# Side-chain swaps in a minibinder against a Cohaesibacter N-acetyltransferase

The target is a protein N-acetyltransferase of the RimJ/RimL family, from Cohaesibacter.

Target sequence: MLPTYETERLIFRERTLDDLDACVAMDLDPEVVKYIRPTPPEPEHRIFMRESISRDYGDGLGFWSIFEKAGEGVEGAFIGWVLLVPLAGEGPEVEIGYRFVQRAWGKGYATEAAIVIREYSFQKLGLDAICGVTDPDNAASQHVLQKIGLSRKGDRFAYGEVLSFFLLTRENWIAGSAERETHGQV

Starting binder sequence: MDEEELKEAKRNLKEFFLAWLKAKEEEIGENYGEKYIEQIEELLEEVKNMDDDDFFEFYIHLYYRF

A model of the two together, with the target as the first chain:
Amino acid sequence: MLPTYETERLIFRERTLDDLDACVAMDLDPEVVKYIRPTPPEPEHRIFMRESISRDYGDGLGFWSIFEKAGEGVEGAFIGWVLLVPLAGEGPEVEIGYRFVQRAWGKGYATEAAIVIREYSFQKLGLDAICGVTDPDNAASQHVLQKIGLSRKGDRFAYGEVLSFFLLTRENWIAGSAERETHGQV
Amino acid sequence: MDEEELKEAKRNLKEFFLAWLKAKEEEIGENYGEKYIEQIEELLEEVKNMDDDDFFEFYIHLYYRF
């Protein structure tokens, strides 16, 4: 089971079948999926999603559903997910990714959520690096990856597409940690 | 969900993905010329040769990129 997390505004828990309807609804919004593969027609997409949510990725990898807090420790509305999985199913790189409902955009939620999973990747799993891939035209997604410390390392053909590839090494994560921490914290 | 419904969904997803990939090949040719054509043609051929169960496992790994 994946660890749970809580920030000032968000709750993270392992994605489960209780999230199926919300995940399908998010993927039906054409603005949300603008830069990725088109959502397959129903019922195929829901059938796929049910099997995907039931998948055990092992090794502390998988998907966290993200919720707005409705109170201390209280899940409010589902707003999206963050993933940590082997890149293209193979690795050796581990990919960080995220998807949020349109009403959650513009609030810094993707960055806030991705930072938690970045820290988990390096502190708990001890990874040597994490990567991200995104459509070259998706400036918002590229901005989030850059804000959490990943740097663009060129273009890659992957997943049937030509994508921008971003990387954060453990060495650079260590170097960046002192810059990101607020002063006075021990 | 019964086994026949899942089996048909896997087949339909493969057809959906192959159609998308053919359209993507045209887009890549228009935007990048010959640079990535061999790679996408190799992917097309690989997917065509997958049985439906192998395709479904491949598709699960592919869907969640952004």

All structures and binding outcomes here are computed predictions, and none comes from an assay.

Design 1. Benchmarked against the starting binder, the variant with A9->L, L13->F and L62->A ranks about equally for predicted binding. In the first helix, L9 trades target I47 for P43 and E44, while F13 keeps target P40 and exchanges E44 for F48. In the third helix, A62 loses leucine's contact with target R37 and only grazes Y159. Gains and losses may cancel, and the starting binder remains the current lead.

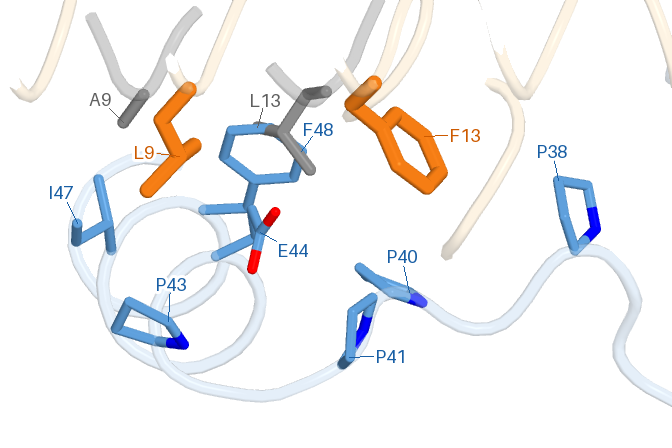
L13->F and A9->L near target P40, P43, E44, I47 and F48, with old side chains gray, new ones orange and target residues blue. Throughout, dashed lines are the polar contacts of just the one model drawn; the text counts only contacts that most of the models share.

Design 2. With Q39->L and F56->N, the modelled grip on the target loosens. L39, in the second helix, meets target F157 just as glutamine does. N56, in the third, hydrogen-bonds to target E51 but gives up phenylalanine's contact with F48. An exposed hydrogen bond is probably poor payment for an aromatic pairing, although either swap could be responsible. Neither is kept.

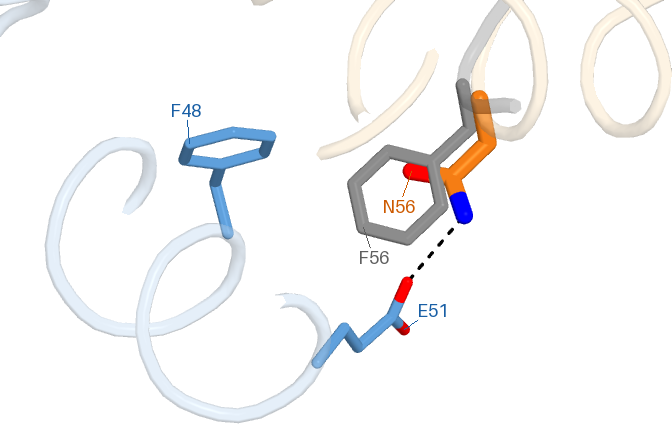
F56->N beside target F48 and E51.

Design 3. The F17->H and L62->E variant's predicted grip is tighter than before. The contacts at these positions do not explain why: both lose target R37, H17 finds no lasting partner, and E62 lies near target E90, another negative charge. Elsewhere, binder W20 reaches target Y159, F56 reaches I47 and I60 reaches E51, so the benefit may be indirect. Both swaps carry forward in what is now the current lead.

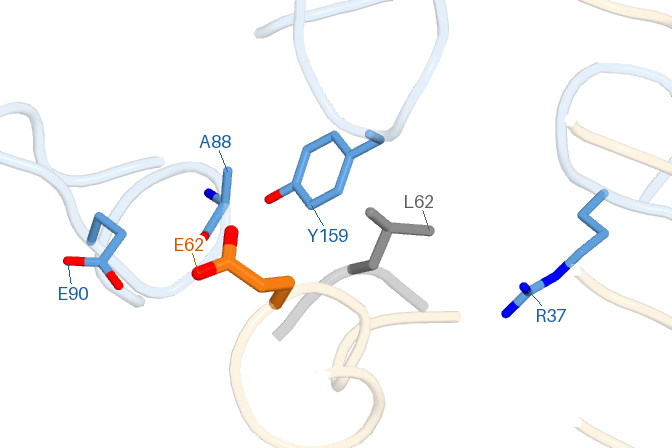
L62->E among target R37, A88, E90 and Y159.

Design 4. I40->W weakens predicted binding to the target. In the second helix, isoleucine rests against target F157 and G160, whereas tryptophan retains only F157. Binder I28 also loses target F157 and V162, and W20 loses Y159. The bulky indole seems to disturb the neighboring side chains that cover this hydrophobic patch, and I40 stays.

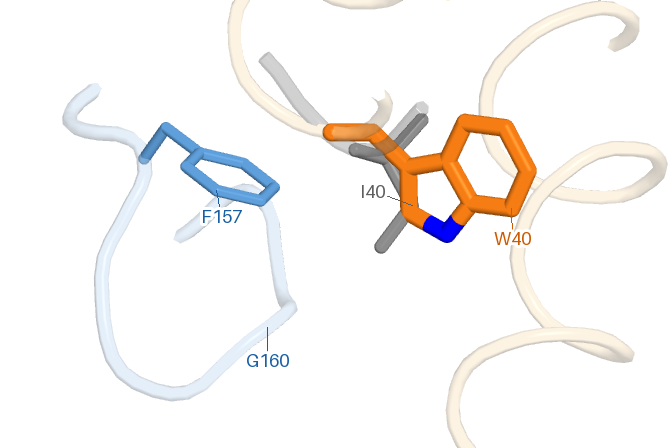
I40->W beside target F157 and G160.

Design 5. Benchmarked against the current lead, the Y36->S and Y64->P variant ranks about level for predicted binding. Serine, in the second helix, loses target F157 and scarcely reaches V162. In the C-terminal loop, proline leaves tyrosine's site around target Y57, F63 and V85 for I36 and R37, with a backbone hydrogen bond to R99. The binder settles in a different position for no net gain, and the lead stands.

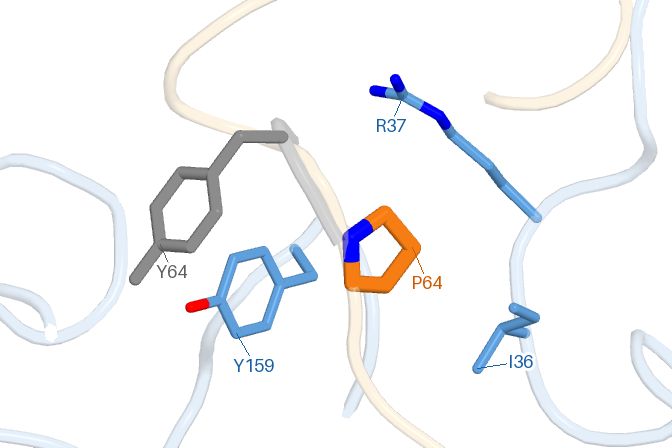
Y64->P near target I36, R37 and Y159, with the old binder superimposed on the new pose.

Design 6. With Y36->V, L43->V and F66->L, the computed grip loosens sharply. V36 slips away from target F157 and V162, though V43 still meets F157. The terminal L66 abandons target I36, R37, F48 and Y159 for G97, Y98, T134 and L145, and the binder repositions. Shrinking three hydrophobic side chains together plausibly leaves too little to hold the earlier arrangement, but their separate costs are unknown. All are discarded.

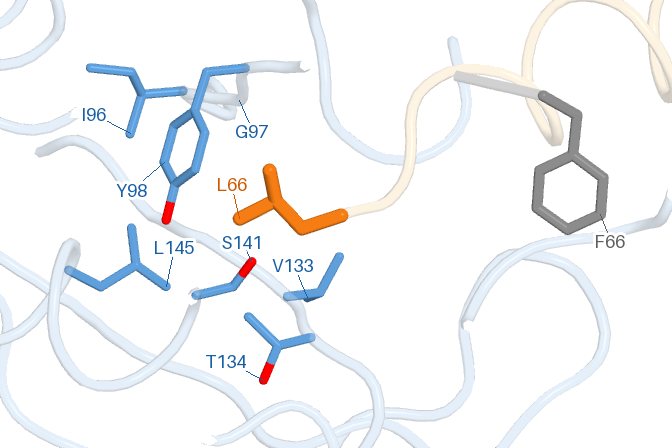
F66->L near target G97, Y98, T134 and L145, with the old binder superimposed on the new pose.

Design 7. The L13->K, K24->R and R65->E variant's predicted grip is far looser than before. K13 leaves target P40 and E44 for F48, and R24 touches target E161 without lysine's salt bridge. In the terminal loop, E65 forfeits arginine's salt bridge to target E95 and its contacts with L83 and Y159, pairing with R15 instead. The charge reversal is a reasonable suspect, as is placing lysine at a hydrophobic position. None of the swaps is kept.

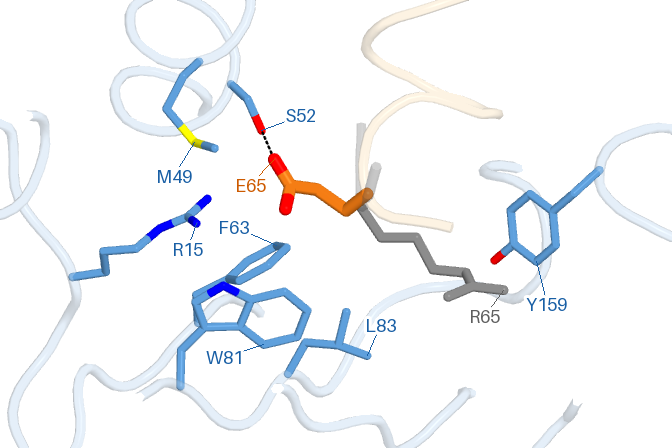
R65->E among target R15, S52, F63, L83 and Y159.

Design 8. Y64->P, this time alone, strengthens predicted binding. Proline gives up tyrosine's hydrogen bonds to target S52 and P86, but keeps Y57, V85 and G89 and adds A88 and Y159. Binder R65 gains a hydrogen bond to the backbone of target V133. Because proline restricts backbone rotation, it may hold the loop in a shape that suits this site. This becomes the current lead. Design 5 differs from it only by Y36->S, which suggests that losing that tyrosine cancels the benefit.

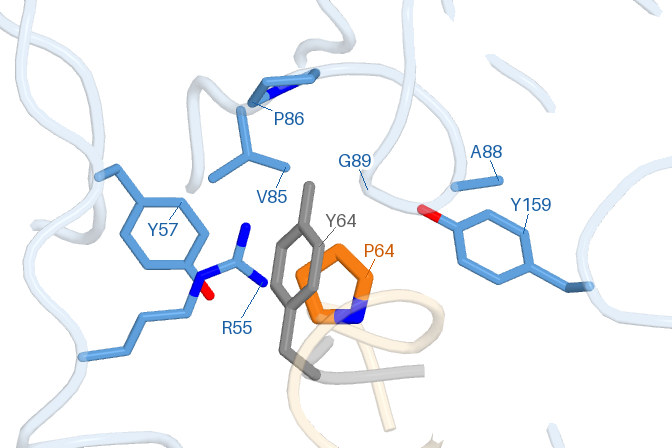
Y64->P among target Y57, V85, A88, G89 and Y159.

Design 9. Benchmarked against the current lead, the Y59->Q and P64->F variant ranks lower for predicted binding. Q59, in the third helix, still touches target F48, but offers it a polar amide in place of a ring. F64 retains target Y159 while losing Y57, V85, A88 and G89, so the larger side chain covers less of the site. Either change could account for the decline, and both are dropped.

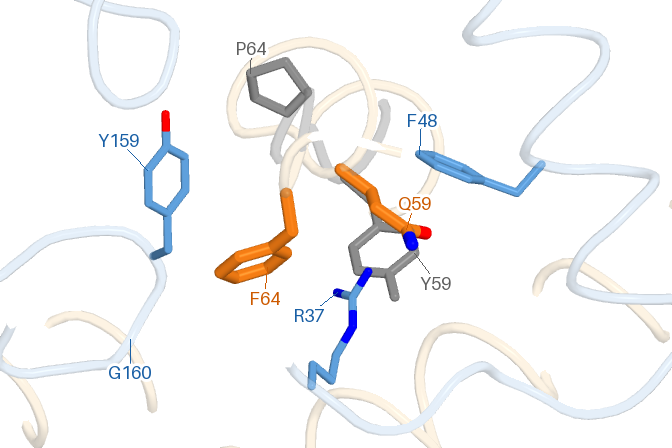
P64->F and Y59->Q near target R37, F48, Y159 and G160, with the old binder superimposed on the new pose.

Design 10. With F66->K, the modelled grip loosens. Phenylalanine lies against target I36, R37 and F48, and its backbone hydrogen-bonds to R99. Lysine loses that bond and merely brushes residues such as target Y35, I36 and Y98. A flexible, charged chain seems unable to anchor the binder's end here. Together with the leucine of design 6, this points to a preference for the aromatic ring, and F66 stays.

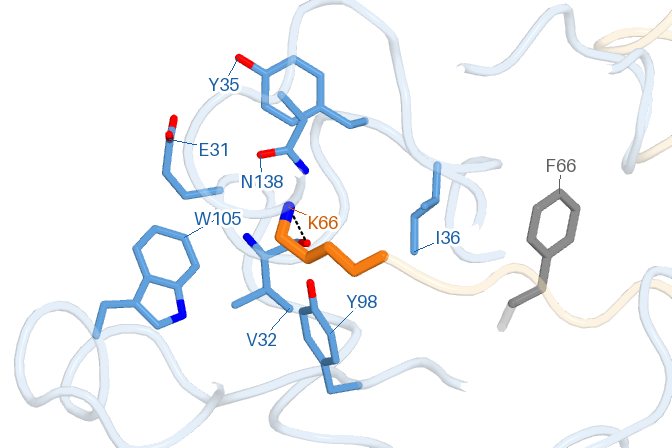
F66->K near target Y35, I36, Y98 and N138, with the old binder superimposed on the new pose.

Design 11. The M1->V and W20->I variant's predicted grip is no tighter or looser than before. The N-terminal valine loses target I47, which binder A9 now touches. I20, in the first helix, keeps target R37 but lets go of Y159 and E161. Tryptophan's full bulk therefore appears dispensable, though the lead is unchanged.

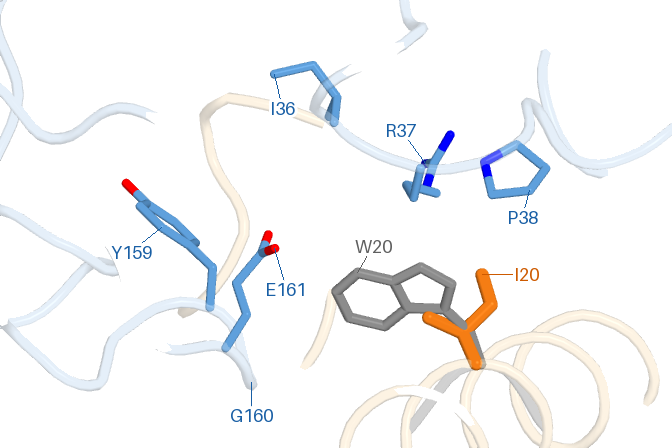
W20->I beside target R37, Y159 and E161.

Design 12. L6->M and K24->E, both in the first helix, leave predicted binding essentially unchanged. M6 makes fuller contact with target I47 than leucine does. E24 replaces a salt bridge to target E161 with a pairing of two acids, which should be unfavorable. However, binder R65 now bridges to E161 and may compensate. The swaps are not adopted.

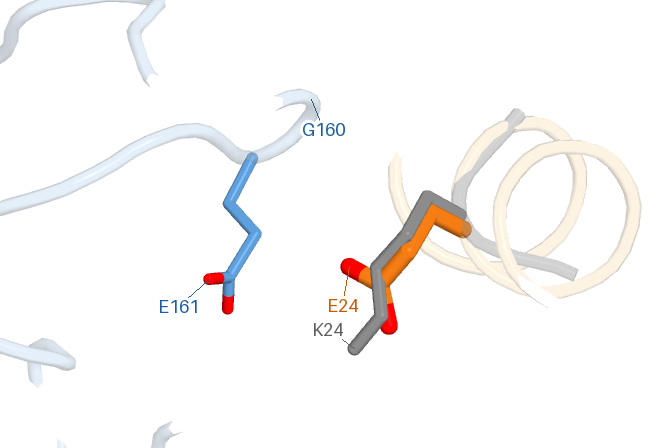
K24->E beside target G160 and E161.

Design 13. Benchmarked against the current lead, the L13->A variant ranks lower for predicted binding. Alanine keeps target P40 and exchanges E44 for F48, while at a distance binder P64 loses target A88 and G89. Phenylalanine has the same partners in design 1 without an overall penalty, so a methyl group may simply fill too little of the space. L13 stays.

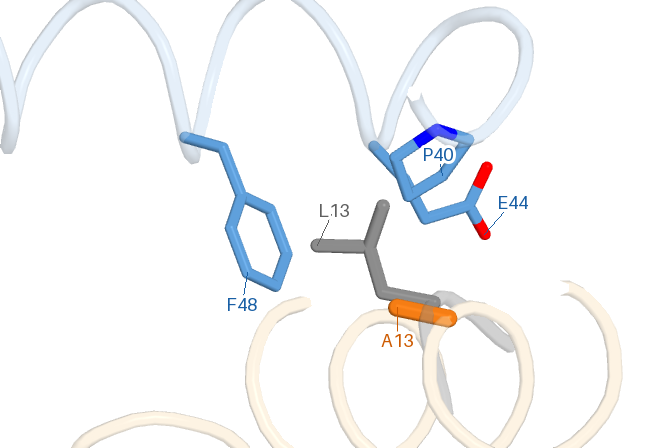
L13->A among target P40, E44 and F48.

Design 14. With F16->W and L21->M, both in the first helix, the computed grip loosens. W16 keeps the target loop from P38 to P41 and adds R37, while M21 loses a faint contact with target G160. Elsewhere, binder I28 loses target F157, F56 loses I47 and I60 loses E51. The larger ring may gain locally while unsettling the other helices, although it is not tested alone. Both swaps are dropped.

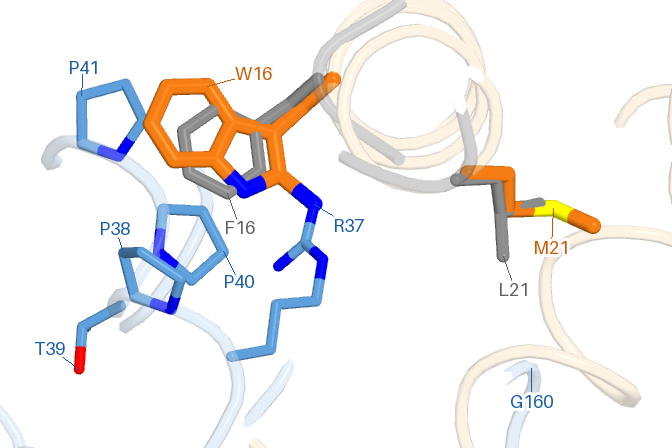
F16->W and L21->M near target R37 through P41 and G160.

Design 15. The N12->P, E62->L and R65->E variant's predicted grip is much looser than before. P12 loses asparagine's hydrogen bond to target E44 and puts a helix-breaking residue in the first helix. L62 moves from target E90 to A88 and Y159. E65 faces target E95 with a repelling charge and loses the hydrogen bonds to R99 and V133. As in design 7, an acid at position 65 accompanies a large decline without being isolated as its cause. The lead stands.

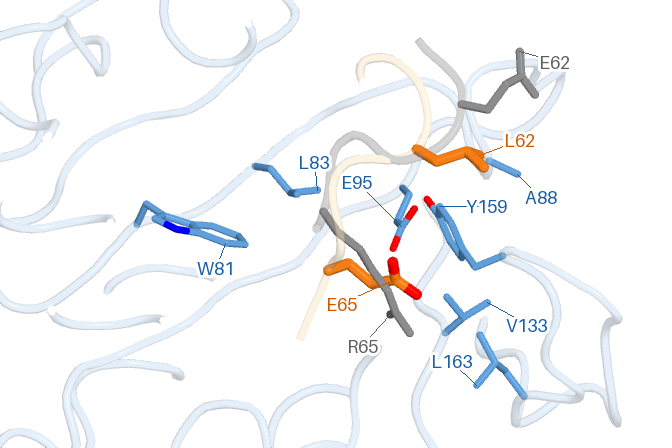
R65->E and E62->L near target A88, E95, V133 and Y159.

Design 16. W20->F, Y59->L and I60->V together strengthen predicted binding. Each is smaller than its predecessor and hydrophobic. F20 keeps target R37 and E161, L59 keeps F48, and V60 keeps F48 and E51. Nearby, binder H61 gains a hydrogen bond to target R55, P64 reaches target F63, and R65 switches its salt bridge from E95 to E161. Trimming may let the third helix and loop seat better, though no single swap can be credited. All three enter the current lead.

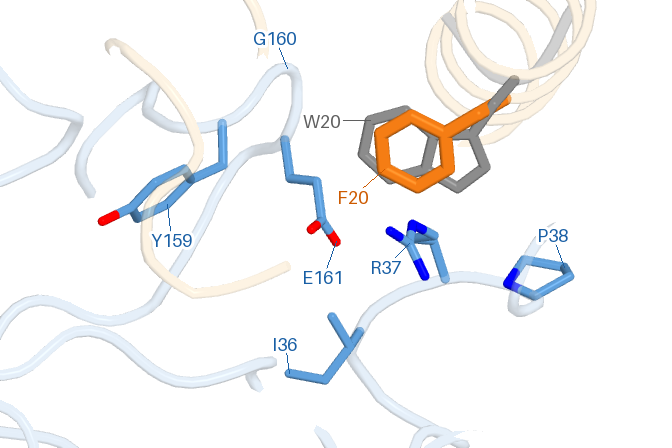
W20->F beside target R37, Y159 and E161.

Design 17. Benchmarked against the current lead, the L59->N variant ranks lower for predicted binding. Asparagine still touches target F48, but binder P64 loses target A88 and Y159, and R65 loses its bond to V133. As glutamine hints in design 9, a polar amide seems a poorer partner for F48 than leucine or tyrosine. L59 stays.

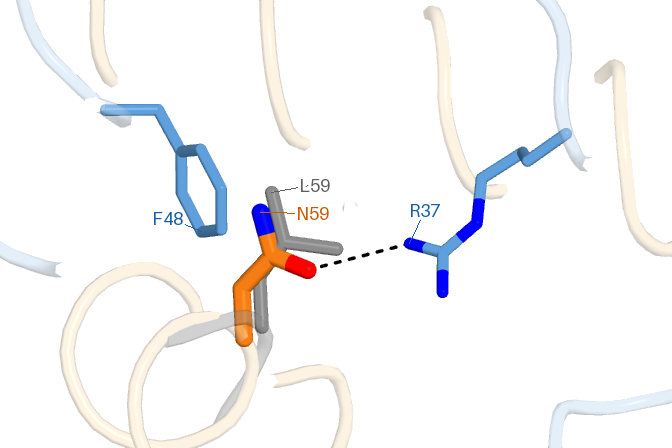
L59->N beside target R37 and F48.

Design 18. With Q39->A and P64->D, the modelled grip loosens. A39 still reaches target F157. D64 forms a salt bridge with target R55 and a hydrogen bond with Y57, but gives up F63, V85, A88 and Y159. Binder R65 also loses its bonds to target V133 and E161. The new polar contacts probably do not repay the loss of proline's fit, though A39 may contribute. Neither swap is kept.

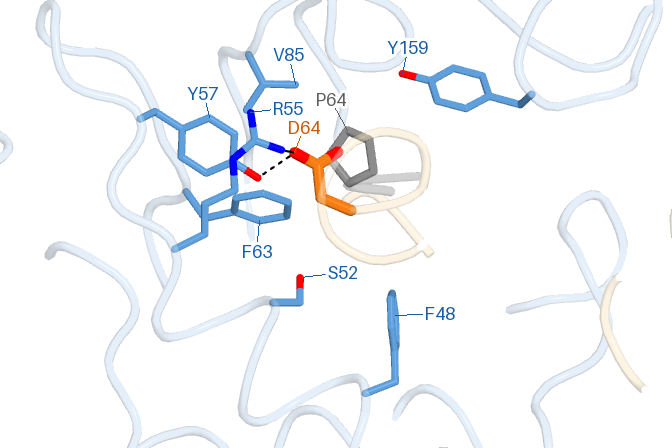
P64->D among target R55, Y57, F63, V85 and Y159.

The best overall is design 16, which carries F17->H, W20->F, Y59->L, I60->V, L62->E and Y64->P. Its predicted binding is far better than that of the starting binder, and its interface is modelled with confidence.

Final binder sequence: MDEEELKEAKRNLKEFHLAFLKAKEEEIGENYGEKYIEQIEELLEEVKNMDDDDFFEFLVHEYPRF

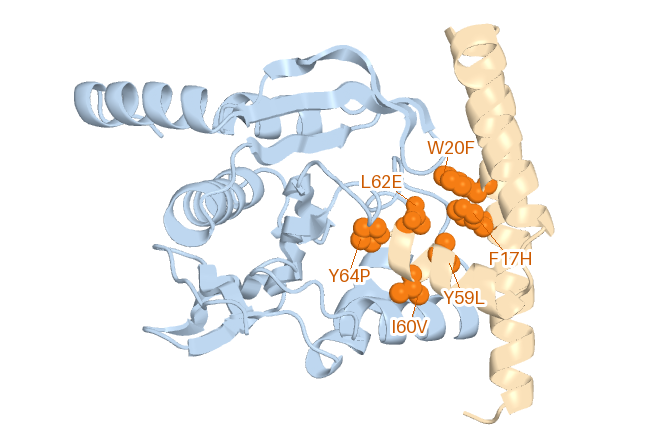
The final complex, with the target pale blue, the binder pale orange and side chains that differ from the start as orange spheres.

The predictions favor a binder that covers this target's hydrophobic patches with closely fitted side chains. Target F48 is met by binder F56, L59 and V60, with leucine preferred to asparagine at 59. Target F157 and V162 are covered by binder I28, Y32, Y36, I40 and L43, where tyrosine at 36 and isoleucine at 40 have the clearest support. Along the target's R37 to P41 loop, the favored arrangement has a sizeable hydrophobic residue at binder position 13 and phenylalanines at 16 and 20.

In the binder's terminal loop, the predictions favor proline at 64 against target V85 and Y159, and phenylalanine at 66 against target I36, R37 and F48. Less certainly, they favor arginine at 65, within reach of target E95 or E161. The salt bridge from binder K24 appears replaceable, and E62 is tolerated despite its acidic neighbor, target E90.

The predictions disfavor tryptophan at binder position 40, alanine at 13, asparagine at 59 and lysine at 66. Combined swaps also caution against an acid at 65, tryptophan at 16, and trading hydrophobic contact for a new polar bond at 56 or 64.